A lysine stands out from a helix of the cell division protein ZapA from Bacteroidia, with glutamates on one side of it and a patch of methionine and phenylalanines on the other. The binder modelled against this site is an antibody Fv. Every structure and binding outcome described here is computed rather than measured.

Target sequence: MKDKDFRIHIKIDGRVYPLNINRDEEERYRKAAKIVEETISSFRKMFQDNDNQDILAMTAFQVALRYTEEQQSRDYSQFVDDIKDIKDDISDFLKEKEKK

Starting Fv: VH: QVQLVQSGAEVKKPGASVKVSCKASGYSITGAAIHWVRQAPGQGLEWMGWIIPPFNRTNYAQKVQGRVTMTADTSTSTAYMDLRSLRSDDTAVYYCARRDFFVSIIVWGQGTTVTVSS VL: DIVMTQTPLSLSVTPGQPASISCKSSQSLVDFRGVNDLYWYLQKPGQPPQLLIYEASNRASGVPDRFSGSGSGTDFTLKISRVEAEDVGIYYCMQDRNGPFTFGQGTKVEIK

Structure prediction before any mutation:
């Protein structure tokens, strides 16, 4: 009785992909597809001379860049929580993290 | 929450240059395109170009091509627009705008008035 | 360049009455998704532009439901069902289908 019996169809770059998922994950899967579509749209508008393979590669890179940025932010938040009682140091640390 | 804060007003003579800054507070600029739009007194909005900071890629409107340089410093979340060889018809309010790649959210800076007069 | 043409350029409206602004593009704004890359902005006096409508018909967050966008291809309309005092300003349509991204001339909306 696995919940992966729920079938949805997502559309990415004009192609339809069927997925078997848990029903309670449907919103998350559709959101992921929407993010990919929006990013493809942004890059096509900006890089009109690039072929489709380049657009998809840049899209994948941008999604990965956002992911790694989110991971770095979580690690930083844990560090800041450990020294939370040092208010001035936390403020200075955050200013210095922006490099300049 | 998310704000774009631009540098202060500038008064310049013809032939000089101006560099306007646009700092994003509360997030990185690597997930968005930064657009620059200007508005001459009593006139409409004119798109000047954009920069995509992670790729350091730019596109400039033909009217300012050759006179504008757009840059970004991702470590400080700050974008810059440098306009050279200023003319009196460059007098305008200059806006930066952040367009997120993942969602249709657009945030505008407060504007920077640049006045070019003899 | 895609030319964006707004009509009228000025509109004087009695409070509580409807207003309608047309925007025509010189080329289709339909992208590969079948989405119209057309946006409506309001610039209130002394303020930067604020987004009202994205992708021709979707209201931006916090925008009252008296604002609606419609149209497809090259012909687009912004409607305000009941104009209020805070709706005064200059309305712009904008396209990002192709660079350079371009704006209409603007429509100044005033209260009679």
């Amino acid at each position: 009785m696995k919940d992966k019996d729920f079938r949805i169809h997502i559309k990415i770059d004009g192609r339809v992909y069927p997925l078997n998922i848990n029903r309670d994950e449907e919103e998350r899967y559709r959101k992921a597809a929407k993010i990919v579509e929006e990013t493809i749209s942004s890059f096509r508008k900006m890089f009109q001379d690039n072929d489709n393979q380049d657009i998809l590669a840049m899209t994948a890179f941008q999604v990965a860049l956002r992911y790694t940025e989110e991971q770095q932010s979580r690690d930083y938040s844990q560090f800041v929580d450990d020294i939370k009682d040092i208010k001035d140091d936390i403020s200075d640390f955050l200013k210095e993290k922006e490099k300049k | 929450q998310v704000q774009l804060v631009q540098s202060g007003a500038e008064v310049k003579k013809p032939g000089a240059s101006v560099k306007v800054s646009c700092k994003a507070s509360g997030y990185s600029i690597t997930g968005a395109a930064i657009h620059w739009v200007r508005q001459a007194p009593g006139q409409g909005l004119e798109w000047m170009g954009w920069i995509i900071p992670p790729f350091n890629r730019t596109n400039y409107a033909q009217k300012v091509q050759g006179r504008v340089t757009m840059t970004a410093d991702t470590s400080t979340s700050t974008a810059y627009m440098d306009l050279r060889s200023l003319r009196s018809d460059d007098t305008a309010v200059y806006y930066c705008a952040r367009r997120d790649f993942f969602v249709s959210i657009i945030v505008w800076g407060q504007g920077t008035t640049v006045t070019v007069s003899s | 360049d895609i030319v964006m043409t707004q009509t009228p350029l000025s509109l004087s409206v009695t409070p509580g009455q409807p207003a309608s602004i047309s925007c025509k593009s010189s080329q289709s704004l339909v992208d590969f998704r079948g989405v119209n890359d057309l946006y409506w902005y309001l610039q209130k006096p002394g303020q930067p532009p604020q987004l009202l409508i994205y992708e021709a018909s979707n209201r931006a967050s916090g925008v009252p439901d008296r604002f609606s966008g419609s149209g497809s291809g090259t012909d687009f309309t912004l409607k305000i069902s009941r104009v209020e005092a805070e709706d005064v300003g200059i309305y712009y349509c904008m396209q990002d289908r192709n660079g350079p991204f371009t704006f209409g001339q603007g429509t100044k909306v005033e209260i009679k």

Binder residues carry H: or L: for the heavy or light chain, and target residues have no prefix. Numbering is sequential along each chain and follows no antibody scheme. In the starting model, the light chain surrounds the lysine, K45, while the heavy chain covers F43, M46, F47 and a second helix from M58 to E69. Each design is made from, and compared with, the best so far, called the working design.

L:R33G is evaluated for its effect on binding, and the predicted call is unfavorable. This CDR-L1 arginine forms a salt bridge with E38 and both packs against and hydrogen-bonds to S41. With glycine, the complex has no reliable pose. The arginine's contacts seem worth more than the cost of sitting near the positive K45.

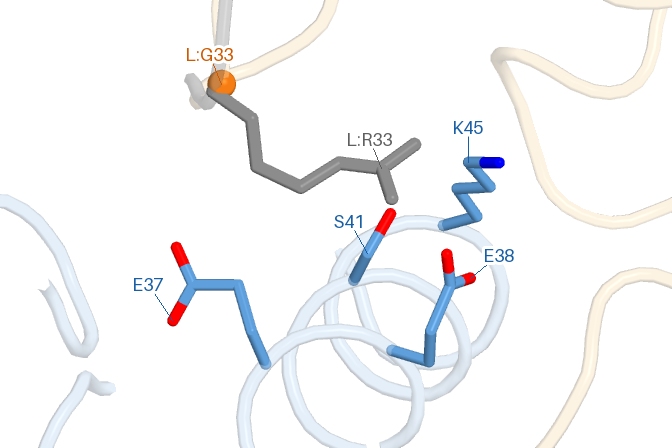
L:R33G, with the old side chain in gray, the new residue in orange and target residues E37, E38, S41 and K45 in blue. Each close-up shows one of several predicted models, with close polar atoms joined by dashes; the text counts only contacts that most of the models share.

H:F102L, in CDR-H3, leaves predicted binding about as it is. Phenylalanine lies against I35, Q62, V63 and R66; leucine keeps I35 and R66 and picks up T39. Polar links to E38, Q48 and E69 drop out elsewhere, yet a smaller hydrophobic group appears adequate. The working design keeps phenylalanine.

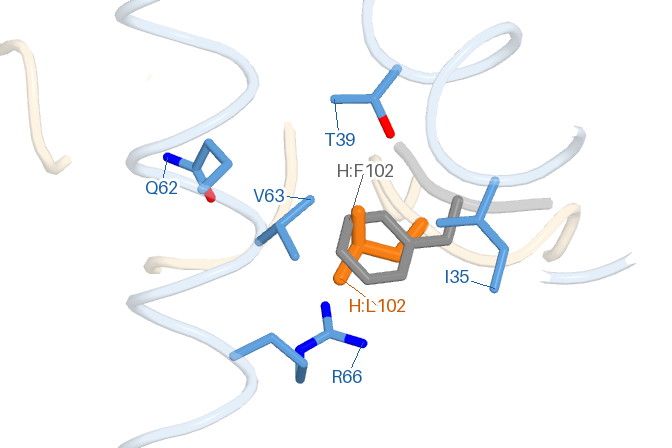
H:F102L among target residues I35, T39, Q62, V63 and R66.

The H:F55S variant underperforms the working design in predicted binding. The CDR-H2 ring rests on F43, M58 and F61, and the serine variant cannot be placed with confidence. A small hydroxyl side chain probably leaves this hydrophobic patch uncovered.

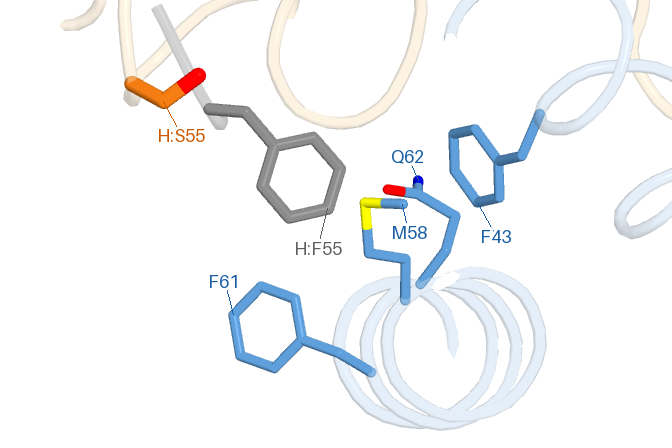
H:F55S laid onto the earlier pose, with target residues F43, M58, F61 and Q62.

If the binder takes H:G31I, its complex is expected to form about as readily. The CDR-H1 glycine makes a backbone hydrogen bond to R66. Isoleucine bonds through its backbone to Q62 instead and packs against F43, F61, Q62 and L65. However, H:T30 loses its bond to Q62, H:F55 its contact with F61, and L:R33 its salt bridge. Gains and losses may cancel, and the mutation is not kept.

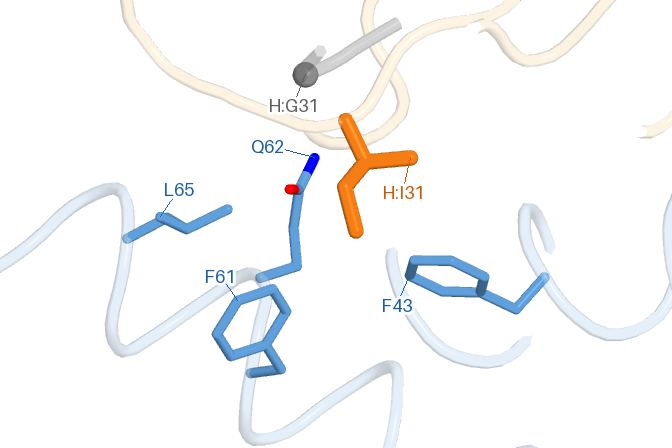
H:G31I with the old binder laid onto the new pose, beside target residues F43, F61, Q62 and L65.

The modelled interaction between the target and the L:D31Q variant suffers. The CDR-L1 aspartate only grazes S41 and K45, and the variant gives no dependable pose, so direct contacts do not explain the result. Losing a negative charge near K45 is one possible cause.

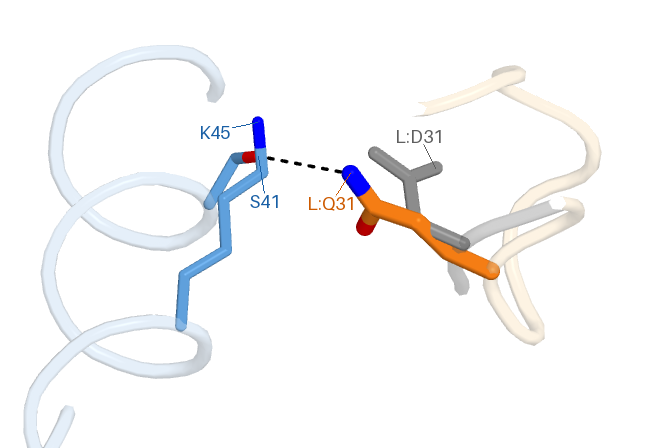
L:D31Q beside target residues S41 and K45.

With H:S28H, H:A33I and H:S104K together, predicted binding goes down. In CDR-H1, H:S28 hydrogen-bonds to E69 and H:A33 touches M46, while H:S104 in CDR-H3 brushes E38. All the replacements are larger and could crowd the interface, but the variant's placement is uncertain and no single mutation can be blamed.

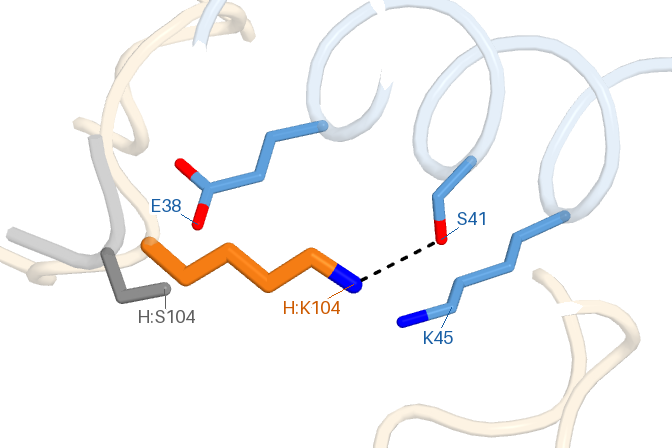
H:S104K near target residues E38, S41 and K45.

For L:D37W, the computed call on binding is unfavorable. This CDR-L1 aspartate lies against K45 and forms a salt bridge with it. Tryptophan removes the charge and adds a bulky ring, either of which could explain why no convincing pose emerges.

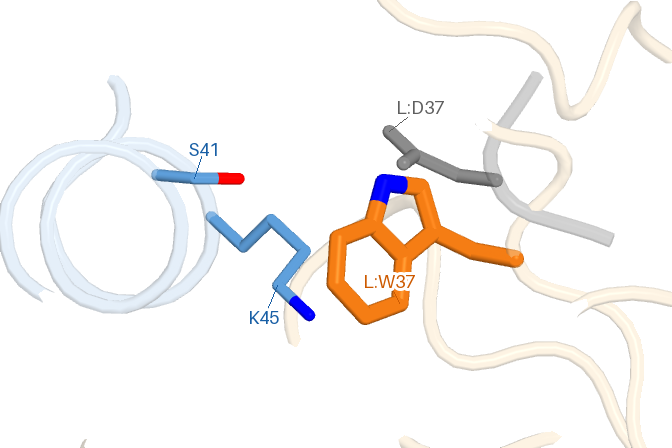
L:D37W with target residues S41 and K45.

H:F102Y, back in CDR-H3, strengthens predicted binding. The ring still meets I35, Q62 and R66, though no longer V63, and tyrosine adds hydrogen bonds to the side chain and backbone of Q62. Its hydroxyl seems to suit this partly polar spot, outweighing the lost packing of H:A33 on M46 and L:D37 on K45. This becomes the working design.

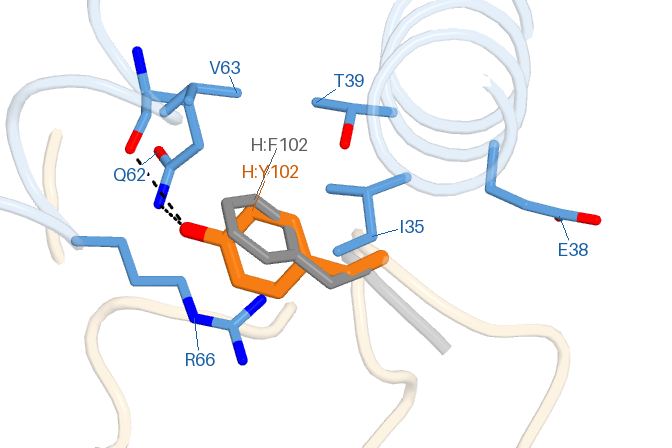
H:F102Y among target residues I35, E38, T39, Q62, V63 and R66.

The H:Y102E variant's computed binding falls short of the working design. Glutamate gives up the tyrosine's packing and its bonds to Q62, retaining only a glancing contact with E38, and light-chain contacts with E37 and K45 also go. Repulsion from E38 and the cost of burying a charge beside I35 are plausible reasons.

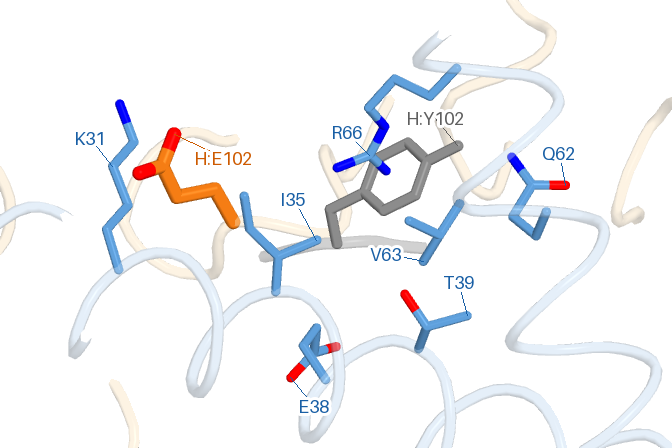
H:Y102E with target residues including I35, E38, Q62 and R66.

With L:F32Y, the complex is predicted to form about as readily as before. The CDR-L1 ring stays against D13, E37 and S41, trades I40 for R44, and gains a hydrogen bond to E37. Nearby, L:R33 gains a bond to S41 and L:D96 packs against K45, but backbone bonds from L:D96 and L:G99 to K45 disappear. The exchange looks even, and the working design stays as it is.

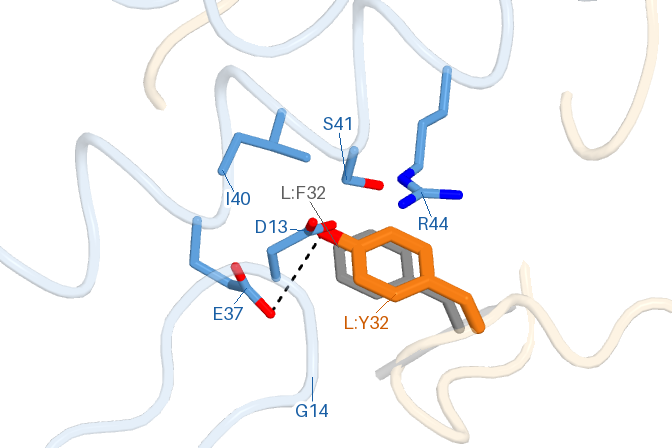
L:F32Y beside target residues D13, E37, I40, S41 and R44.

The predicted interaction with the H:F55E variant suffers badly. In the working design, phenylalanine sits among F43, F47 and F61; with glutamate, no trustworthy pose is found. As with serine, aromatic packing is presumably lost, and a carboxylate would also be costly to strip of water here.

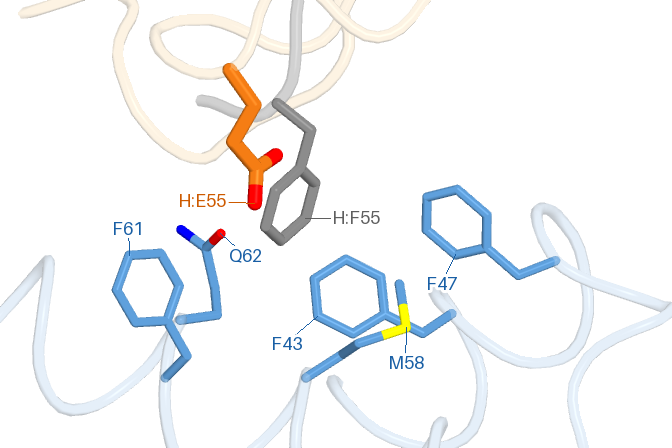
H:F55E laid onto the earlier pose, with target residues F43, F47, M58, F61 and Q62.

For H:I52F, computed binding goes down. Isoleucine in CDR-H2 contacts M46 and F47, and phenylalanine reaches F43 as well. Neighbouring residues gain packing too, but H:F101 loses its backbone bond to S42, and H:Y102 loses packing and a hydrogen bond at Q62. The larger ring may win its contacts by displacing CDR-H3.

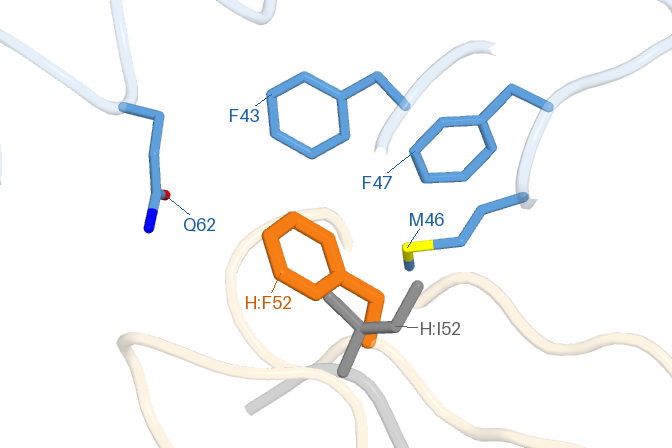
H:I52F against target residues F43, M46, F47 and Q62.

H:I52V, H:V103T and L:F32Y are evaluated together, and the predicted call is favorable. Valine keeps the isoleucine's contacts with M46 and F47, while position H:103 in CDR-H3 only skims E38 before and after. The tyrosine again bonds to E37 and reaches R44. Elsewhere, H:W50 gains F47, and L:D96 swaps a backbone bond to K45 for packing. Since L:F32Y alone is neutral, the gain probably involves the heavy-chain mutations or the combination. All three are carried forward.

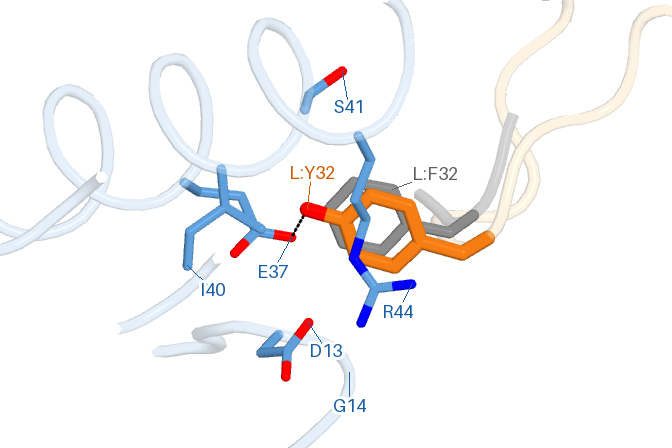
L:F32Y in the combined design, with target residues D13, E37, I40, S41 and R44.

L:G99H, in CDR-L3, strengthens modelled binding. Glycine offers a backbone-to-backbone hydrogen bond with K45, whereas histidine lays its side chain against M46 and Q48. New bonds join L:Y39 to K45 and the L:R97 backbone to Q48. These gains apparently outweigh the loss of the H:R99 bond to S42 and of the L:R33 contacts with E37 and E38. The histidine joins the working design.

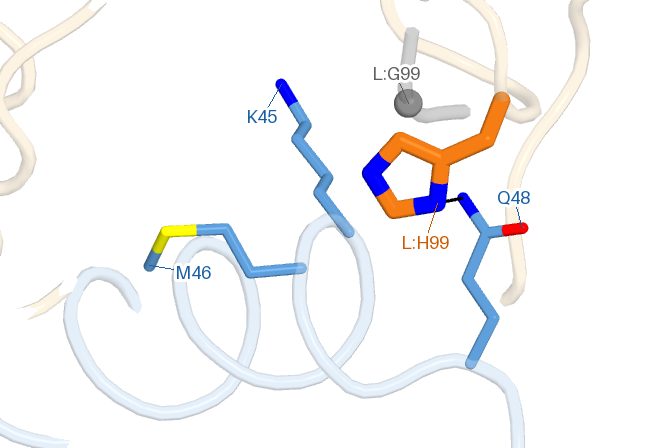
L:G99H beside target residues K45, M46 and Q48.

The H:Y102Q variant roughly parallels the working design in predicted binding. Glutamine loses the tyrosine's hold on Q62 but still packs against I35 and R66, and it hydrogen-bonds to R66. That arginine also gains a backbone bond from H:G31 and a salt bridge with H:D100. A neutral polar side chain thus seems able to stand in for the ring, although tyrosine is retained.

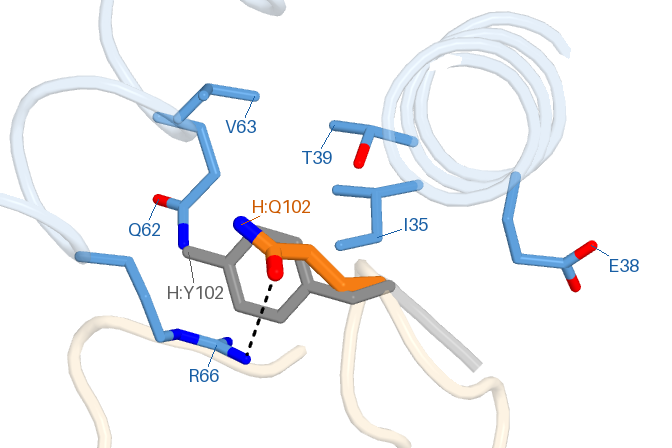
H:Y102Q among target residues I35, E38, T39, Q62, V63 and R66.

If CDR-H3 takes H:R99Y, H:Y102E and H:I105S, the complex is expected to form far less readily. H:Y99 removes a positive charge near K45 and both packs against and bonds to E38. H:E102, however, has no stable target contact, and position H:105 has none before or after. H:S104 packing on E38 and the L:R33 bond to S41 are also lost. H:Y102E is unfavorable alone and likely contributes, but the shares of the other mutations are unknown.

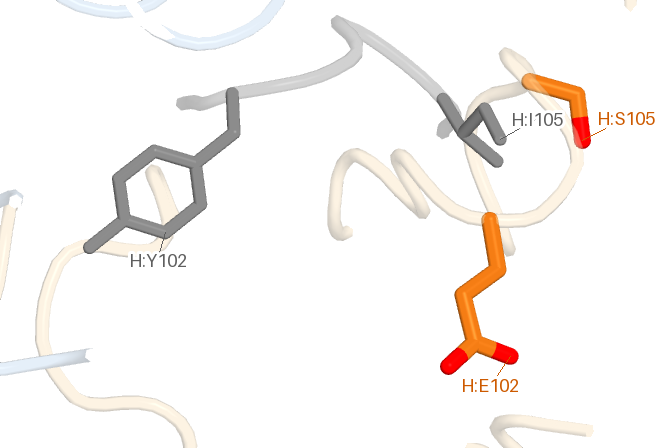
H:Y102E and H:I105S with the old binder laid onto the new pose and no target residue close enough to draw.

The best design overall carries H:I52V, H:F102Y, H:V103T, L:F32Y and L:G99H. Its predicted binding is far better than that of the starting Fv, with moderate confidence in the modelled interface.

Final Fv: VH: QVQLVQSGAEVKKPGASVKVSCKASGYSITGAAIHWVRQAPGQGLEWMGWIVPPFNRTNYAQKVQGRVTMTADTSTSTAYMDLRSLRSDDTAVYYCARRDFYTSIIVWGQGTTVTVSS VL: DIVMTQTPLSLSVTPGQPASISCKSSQSLVDYRGVNDLYWYLQKPGQPPQLLIYEASNRASGVPDRFSGSGSGTDFTLKISRVEAEDVGIYYCMQDRNHPFTFGQGTKVEIK

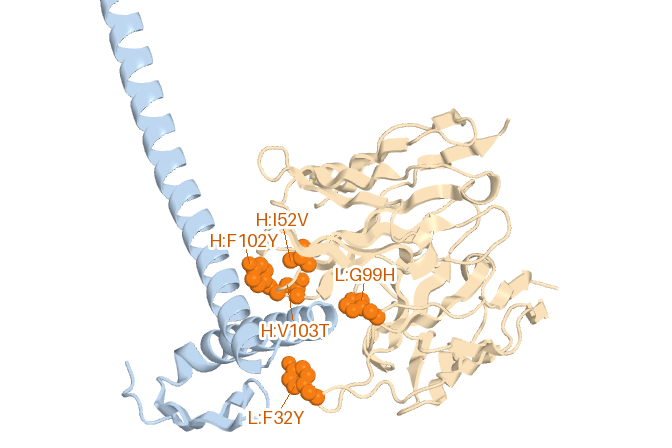
The final complex, with the target in pale blue, the binder in pale orange and the mutated side chains as orange spheres.

Against this target, the predictions favor a hydrophobic heavy-chain surface: H:F55 on F43, M58 and F61, H:F101 on F43 and M46, and H:W50 with a modest aliphatic residue at H:52 on M46 and F47. Position H:102 does best with an uncharged side chain that packs against I35 and R66 and can also hydrogen-bond, as tyrosine and glutamine do. On the light chain, they favor aspartates around K45, with L:D37 and L:D96 forming salt bridges and L:D31 nearby, along with arginine at L:33 against S41 and histidine at L:99 against M46 and Q48. Either phenylalanine or tyrosine serves at L:32.

The predictions argue against small polar or acidic residues at H:55, glutamate at H:102, an aromatic ring at H:52, and removing the charged side chains of CDR-L1. Extra contacts are not enough in themselves when they come at the expense of those made by neighbouring residues.